# Tuning a minibinder against D-aminoacyl-tRNA deacylase

The target is D-aminoacyl-tRNA deacylase from Hydrogenovibrio crunogenus.

Target sequence: MICLLQRVTHGSVSVSNETIGQISSGLVVLCGFQPHDTTESLEKMAHKLLHYRVFSDEDDKMNLNLQQAFSGKGGDLLLVPQFTLAADTKKGLRPSFHTSASPDLAHNLFNEFVALITLKFGPPQTGKFGANMQVSLINDGPVTFWLET

Starting binder: NRLFEAVADADNYAEAVAAAEELGVDVELKNDDPSSKSDRANLNVLRAAALFLSRTKAKTVTVDRPYRIDGKPRRVTVTVTRRGQ

Structure prediction before any mutation:
Amino acid sequence: MICLLQRVTHGSVSVSNETIGQISSGLVVLCGFQPHDTTESLEKMAHKLLHYRVFSDEDDKMNLNLQQAFSGKGGDLLLVPQFTLAADTKKGLRPSFHTSASPDLAHNLFNEFVALITLKFGPPQTGKFGANMQVSLINDGPVTFWLET
Amino acid sequence: NRLFEAVADADNYAEAVAAAEELGVDVELKNDDPSSKSDRANLNVLRAAALFLSRTKAKTVTVDRPYRIDGKPRRVTVTVTRRGQ
């Protein structure tokens, strides 16, 4: 599983000019799935995402995770399905998607991942799988990480 | 596994409850915000409860999680119970 994590002061997802998910300070996470992804790879990613130290402590060092951020109140989380993250971009000027999970598998894995995050953290804000989405965010830092499991 | 997939495919909370009940699972909701803005949180917690129920031998699972709407703290509790034979 692949996650592109961005620390934000604001994030939102729109479909047909309607906001369907919105957060303030926290993380916007683009989620990509691969054919080999299982419950285990999703559980490892859920743990990694929630514990990754990207928020500043009182000494201005990135020592806090999502749940520790903002004086222990925690930041917000927006999960956006993005199958193109798993694309093979090594050759030519056209991406190959043989390295990405099929649409049906990716949809099921995204639903499972959202459920795992809900069990561990709480119900996140989300995009809509298969929709044409407009993602708006203010990256805070910037701080951007590519996580893999 | 059939339970989670049926609940995950639903477009809203009411449809997810109907899908769970068709599969012999009773659903109880406790939420202090009955608005449509909470429908998405209710749905996600029901999906999480269905996933957890599918992974355990217990007849009953309760998922209780905090969330926020418009900066305001909220709480949602979903209990799912397999009907006995």

All structures and outcomes here are computed, and none comes from an experiment.

## Design 1

Does the binder with F4D, P66K and R68K bind better or worse than the starting design? Far worse, by prediction.

Binder F4, in helix 1, rests against target N111, E112 and A115. In strand 2, P66 grazes the target, while R68 bonds to the target's G74 backbone and forms a salt bridge with D76. The variant cannot be placed reliably, but trading a ring for an acid beside E112 is one plausible cost.

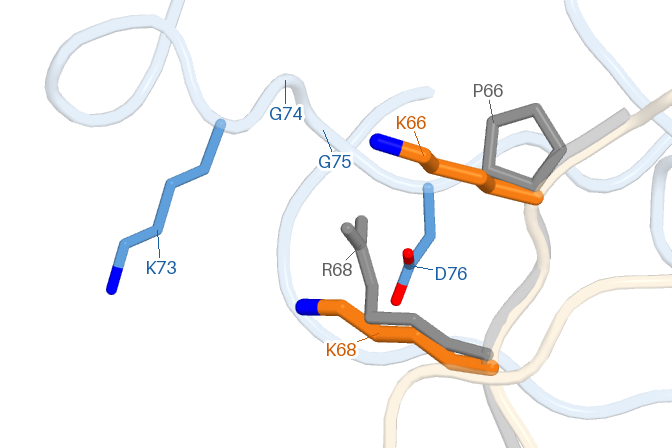
R68K and P66K overlaid on the earlier pose near target K73, G74 and D76, with old side chains gray, new ones orange and target residues blue. Dashes in these pictures mark polar contacts in a single prediction; some don't hold up in repeat predictions, and the text doesn't count them.

## Design 2

Do N44L and P66L make a better, worse or equivalent binder? A better one, as modelled.

In helix 3, binder N44 only skims the target, whereas leucine settles against target V114 and P123. Position 66 stays peripheral, though neighboring R65 shifts its backbone bonding from target F121 to T118 and L119. A nonpolar side chain meeting a nonpolar patch is the likelier explanation. Both mutations carry forward as the running best.

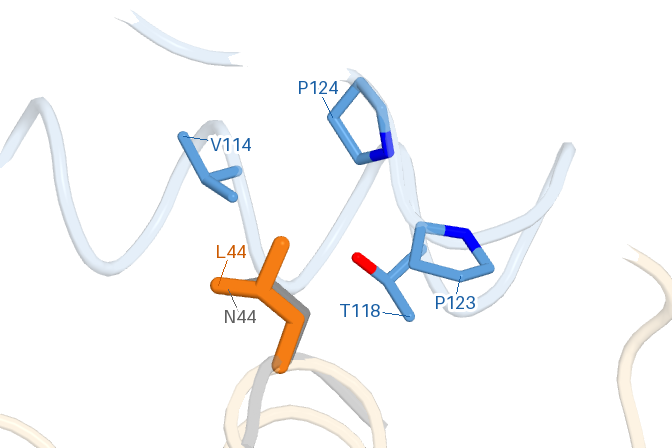
N44L beside target V114, T118, P123 and P124.

## Design 3

Could L51H, F52V and R55F give the binder a tighter hold? No, the predicted hold is far looser.

In helix 3, binder L51 covers target E112, A115 and L116, F52 meets L119, and R55 pairs with the acids E43 and E112. No dependable pose emerges for the variant. Making the leucine polar, shrinking the phenylalanine and removing the charge could each contribute.

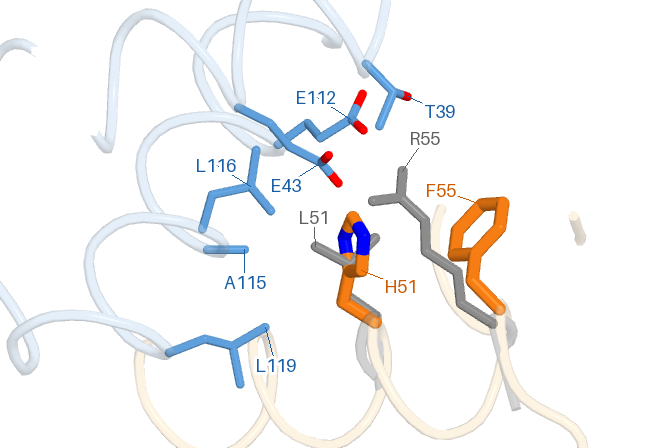
L51H and R55F overlaid on the earlier pose near target E43, E112, A115 and L116.

## Design 4

How does the A48M, Y67W variant compare with the running best? Predicted binding drops sharply.

Binder A48, in helix 3, nestles among target A115, T118 and L119, and Y67, in strand 2, leans on P123. Both replacements are larger, and the model finds no convincing placement. Crowding is a reasonable guess, since an alanine this close to the target may leave little spare room.

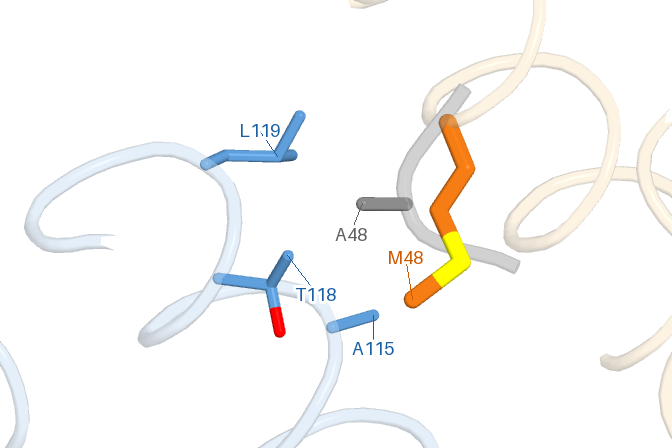
A48M beside target A115, T118 and L119.

## Design 5

Is the binder better, worse or equivalent with R65W, Y67V and R68H? It is predicted to be much worse.

These strand 2 residues line the target's loops. Binder R65 bonds to the backbone of target T118 and L119, Y67 touches P123, and R68 reaches the K73 and G74 backbone and D76. The variant's pose is uncertain. Its new side chains probably cannot replace the arginines' reach and hydrogen bonding.

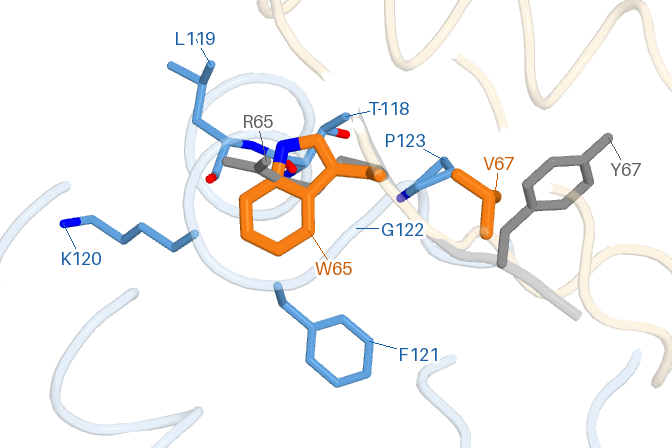
R65W and Y67V overlaid on the earlier pose along target T118 to P123.

## Design 6

Could E5R, T56S and L66P tighten the grip? Yes, the model expects a tighter hold.

Binder E5, in helix 1, has no lasting target contact, but arginine lies against target N108 and hydrogen-bonds to it. Loop position 56 stays off the interface. Proline returns at 66, and R65 resumes bonding to the target's F121 backbone. The new N108 contact may explain the gain, though it is not isolated. This design becomes the running best.

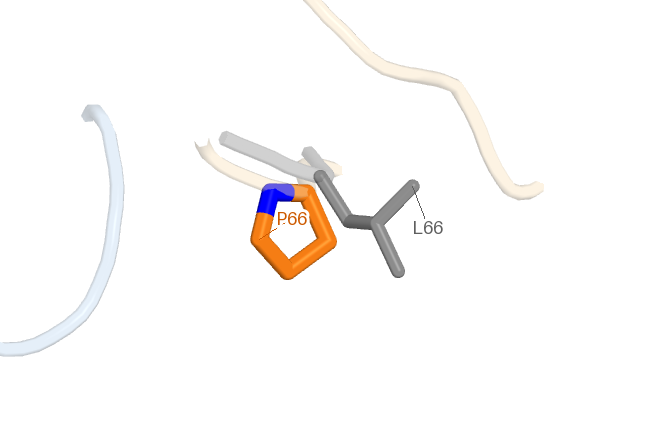
L66P, with no target residue close enough to be drawn.

## Design 7

Does adding A48F and R68K improve or weaken binding? Predicted binding weakens greatly.

Binder F48 keeps target A115 and L119 but loses T118, while binder V45 and L51 also shed contacts, as though the ring props helix 3 away. K68 only brushes the target loop where arginine bonded to the K73 to G75 backbone and paired with D76. Keeping the positive charge does not preserve that network.

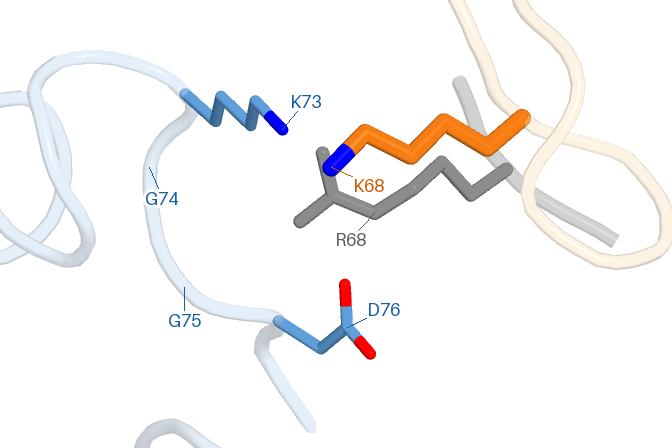
R68K beside target K73, G74, G75 and D76.

## Design 8

Where do R5Y, L44H and V63I leave the binder: better, worse or equivalent? Worse, according to the prediction.

Binder Y5 still touches target N108 but lacks arginine's hydrogen bond. H44 keeps V114 and P123 and adds a bond to T126, while I63, in strand 2, meets L119 as valine does. Binder R40 gains backbone bonds too, so extra hydrogen bonds are no guarantee. The lost N108 bond or a more polar residue at 44 may outweigh them.

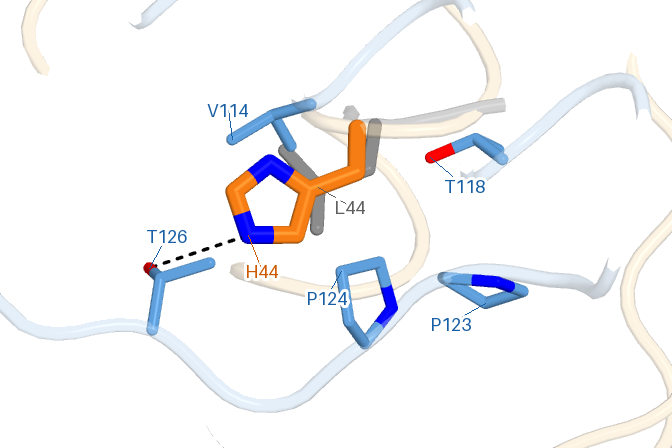
L44H near target V114, P123 and T126.

## Design 9

Might A41L, L44Q and L51F hold the target more tightly? No, the modelled hold is much looser.

Binder L41, in helix 3, and F51 reach the same target residues as their smaller predecessors. Q44 gives up V114 and P123 for a bond to the P124 backbone. Binder R40, V45 and R55 each lose contact as well, suggesting that added bulk and lost nonpolar cover unsettle the helix.

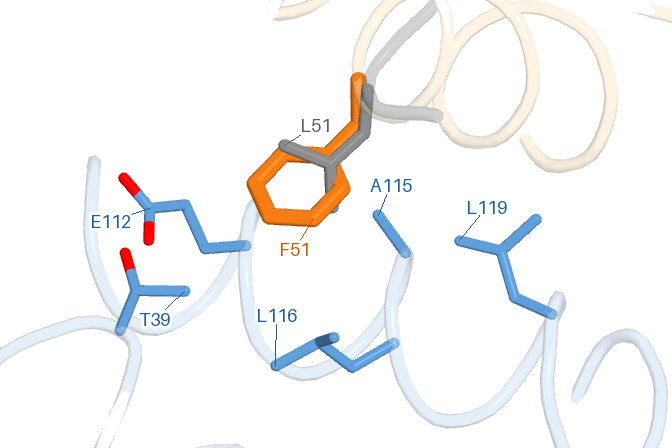
L51F near target E112, A115 and L116.

## Design 10

Does the A8G, A48E variant bind better or worse than the running best? Far worse, the model predicts.

Binder A8 offers its methyl group to target N111, and glycine removes it while tending to weaken helices. Glutamate at 48 would push a charge into the close, largely nonpolar space by target A115, T118 and L119. Without a trustworthy pose, both explanations remain inferences.

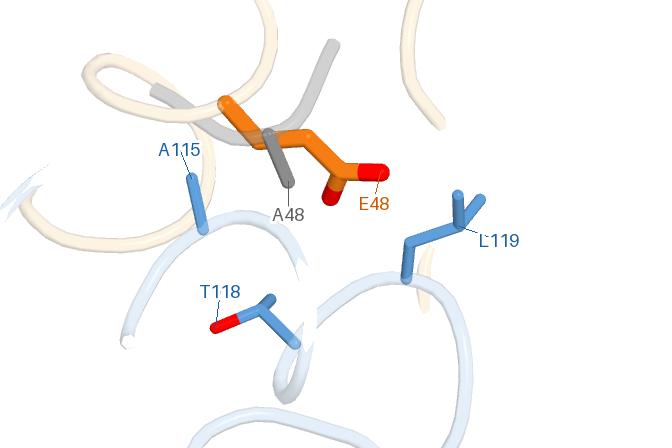
A48E beside target A115, T118 and L119.

## Design 11

Do L51A and R55M yield a better, worse or equivalent binder? The computed result is a worse binder.

Binder L51 spans target E112, A115 and L116, but alanine scarcely reaches A115. R55 hydrogen-bonds to target T39 and forms a salt bridge with E112, whereas neutral methionine finds no stable partner. This end of helix 3 apparently needs nonpolar coverage, positive charge or both.

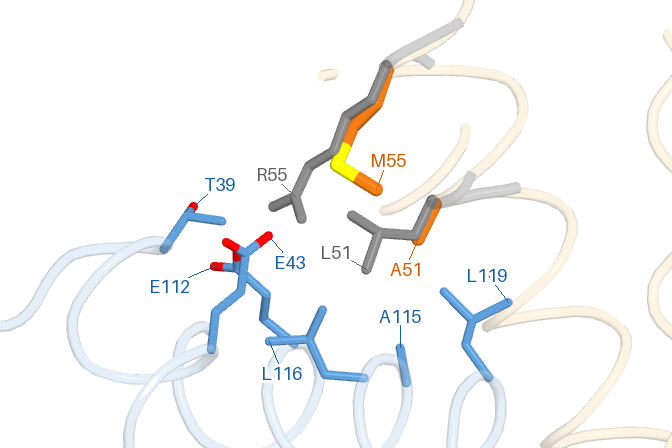
L51A and R55M near target T39, E112, A115 and L116.

## Design 12

Could R5K and R65N strengthen the hold? No, it is expected to loosen.

Binder K5 keeps the hydrogen bond to target N108 but no longer lies against that residue. N65 bonds to the T118 backbone and touches G122 and P123, giving up arginine's contact with F121. Binder V45 also slips off T118. Arginine's length and flat tip may suit one or both sites better.

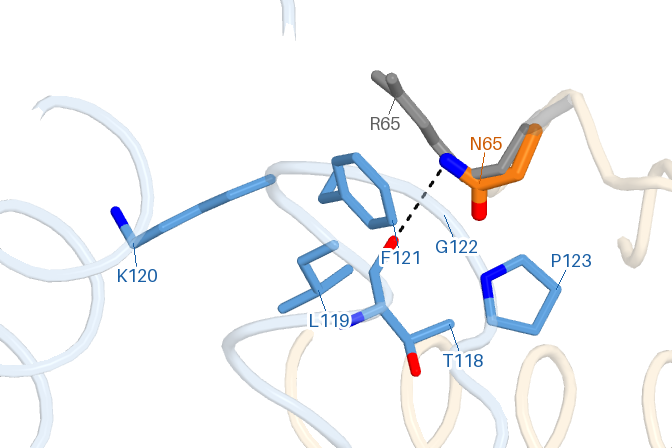
R65N along target T118 to P123.

## Design 13

With R47Y and L51M, does binding rise or fall? It falls in the prediction.

Binder position 47, in helix 3, only skirts target N111 and A115 with either side chain. M51 retains A115 and L116 but loses E112. Nearby, binder A48 parts from target A115, F52 from L119, and R55 loses its bond to T39. Leucine's branched shape may seat the helix better, though R47Y could share the blame.

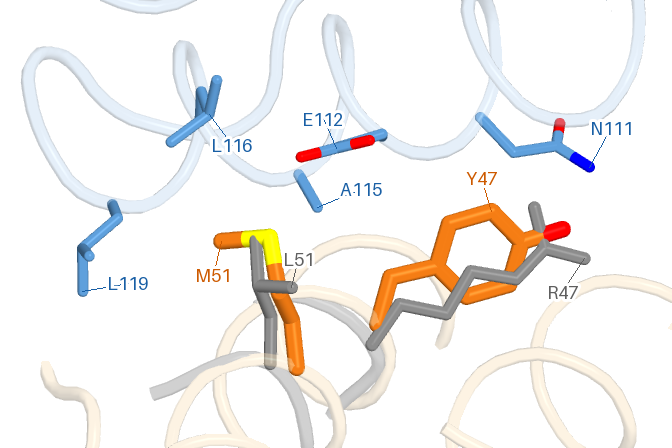
L51M and R47Y near target N111, E112, A115 and L116.

## Design 14

Is the L44K, R55N variant better, worse or equivalent? It is modelled as worse.

Binder K44 keeps target V114 and P123 and stretches to P124 and T126, but brings a charge to a nonpolar patch. Binder R40 trades its bond with target T126 for a salt bridge with E18. N55 loses both T39 and E112, echoing design 11 and strengthening the case for arginine there.

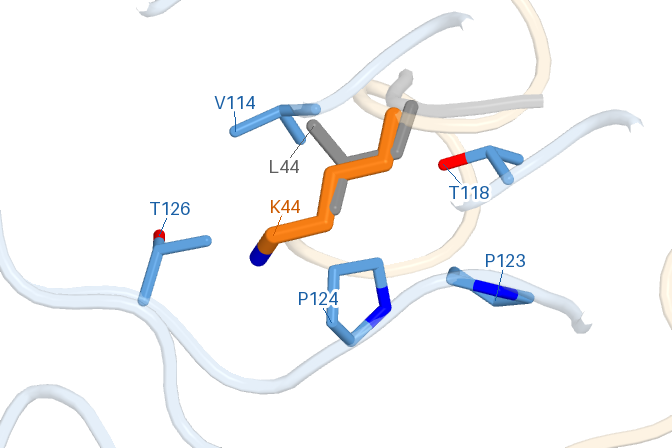
L44K near target V114, P123, P124 and T126.

## Design 15

Could A8S, N12T and D39E secure a tighter hold? No, the predicted hold stays similar.

Binder S8 touches target N111 just as alanine does. Binder positions 12, in a loop, and 39, in helix 3, make no lasting target contact before or after. These mild substitutions seem tolerated, but the running best stays unchanged.

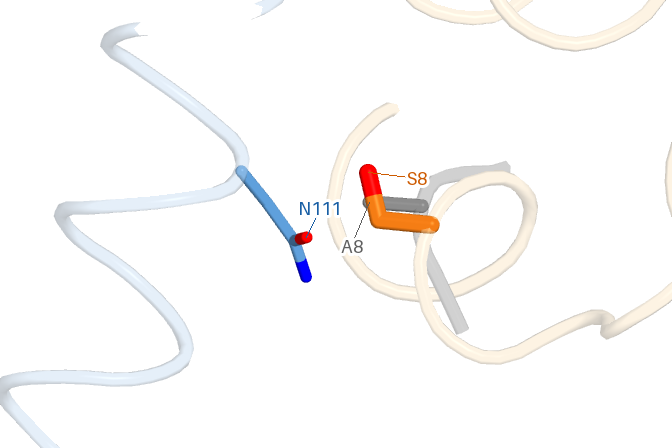
A8S beside target N111.

## Design 16

Does the L51K, R65N, V76F variant bind better or worse? Predicted binding drops steeply.

Binder L51 normally covers target A115 and L116, R65 grips F121, and V76, in strand 3, is off the interface. The variant has no reliable pose. R65N also appears in the milder setback of design 12, which hints at a further cost from burying lysine at 51 or from V76F disturbing the fold.

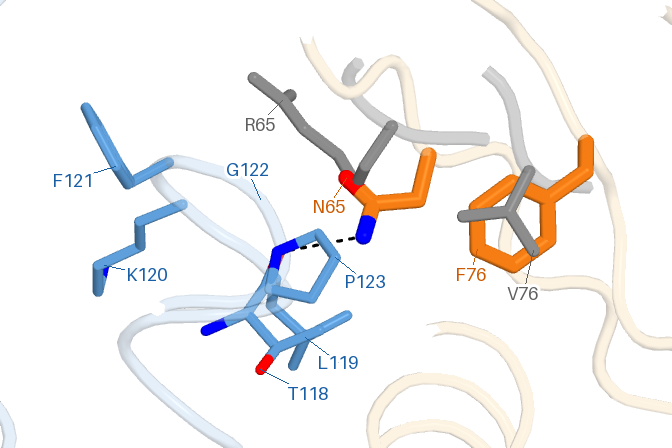
R65N and V76F, with target T118 to P123 drawn.

## Design 17

Do F4H, R5N and A48S make the binder better, worse or equivalent? Worse, as computed.

Binder H4 and N5 lose the contacts their predecessors make with target N108, N111, E112 and A115. S48 stays close and bonds to the A115 and L119 backbone, although binder L51 loses E112 and L116. Serine seems small enough to fit, so the loosened helix 1 may be the larger cost.

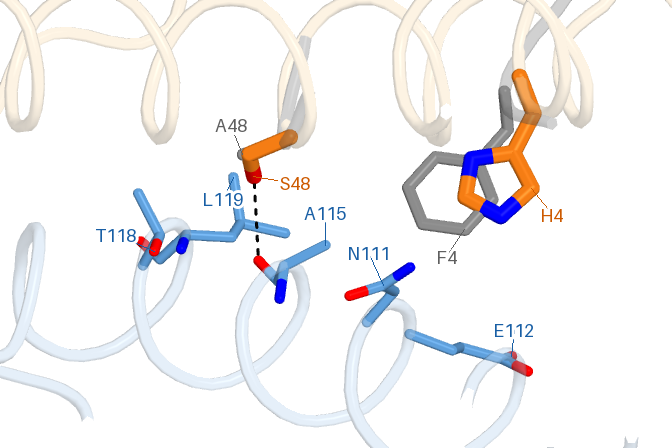
A48S and F4H near target N111, E112, A115, T118 and L119.

## Design 18

Can L44M and A48P tighten the hold? No, the model gives a far looser one.

Binder M44 keeps target V114 and P123 and adds P124, while P48 loses L119. Binder A41 and V45 both come away from target P123. Proline lacks the backbone hydrogen a helix needs, so distortion of helix 3 is a likely cause.

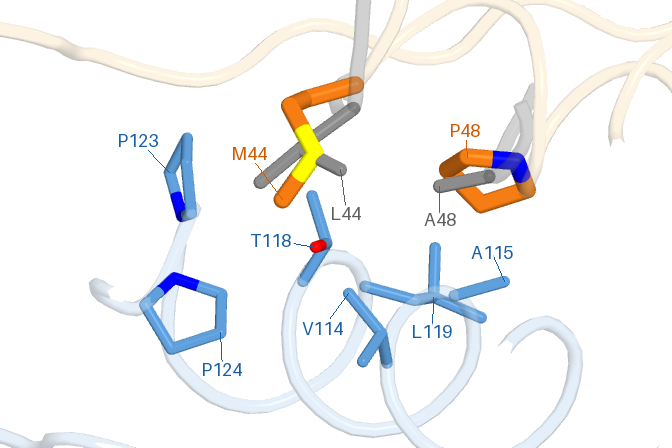
L44M and A48P near target V114, A115, L119 and P123.

## Design 19

Do F4Y and A41K help or hurt binding relative to the running best? They are predicted to hurt it badly.

Binder Y4 swaps phenylalanine's close fit against target N111, E112 and A115 for backbone hydrogen bonds. K41 keeps P123 and bonds to the P123 and P124 backbone, while binder A8, L51 and R68 lose contacts. The new polar bonds apparently cannot repay a disturbed fit.

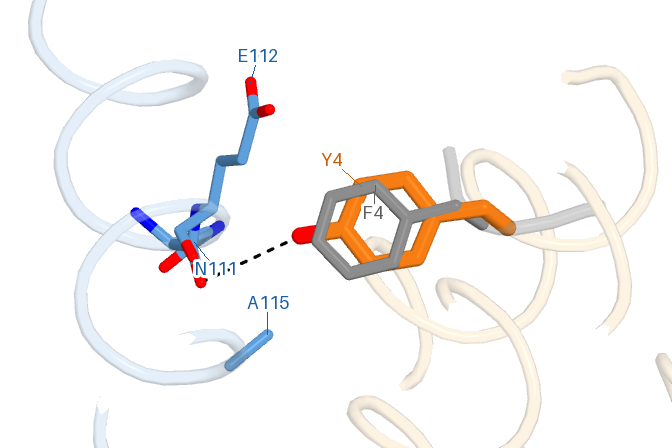
F4Y beside target N111, E112 and A115.

## What this target wants

Design 6 is the best overall, with a confidently modelled interface and far better predicted binding than the start. It carries E5R, N44L and T56S, with proline restored at 66.

Final binder: NRLFRAVADADNYAEAVAAAEELGVDVELKNDDPSSKSDRANLLVLRAAALFLSRSKAKTVTVDRPYRIDGKPRRVTVTVTRRGQ

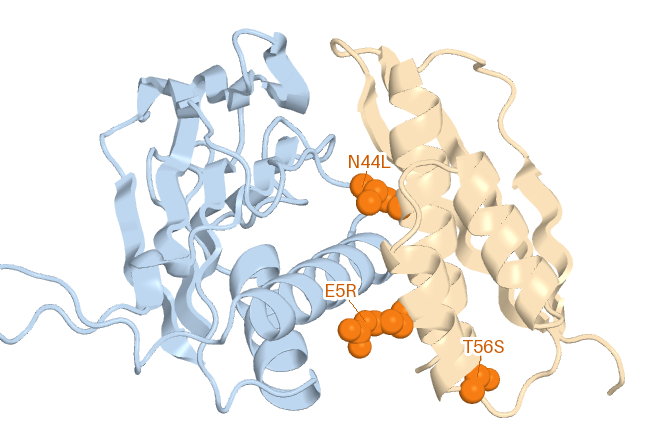
The final complex, with the target pale blue, the binder pale orange and side chains that differ from the start as orange spheres.

The predictions favor a close, nonpolar fit along the target's V114 to L119 helical surface and P123. On the binder, that means small alanines at 41 and 48, leucines at 44 and 51, and phenylalanine at 4, supported by V45, F52, V63 and Y67.

Around that core, they favor binder arginines: R5 for target N108, R40 for T126, R55 for T39 and E112, R65 for the F121 backbone, and R68 for the K73 to G75 backbone and D76. Binder positions 8, 12 and 39 appear to accept mild changes.

The predictions disfavor bulk, charge or proline at binder position 48, polar or resized side chains at 51, and trading nonpolar contact at 4 or 44 for hydrogen bonds. Because every design combines mutations, these preferences are inferred from patterns across designs.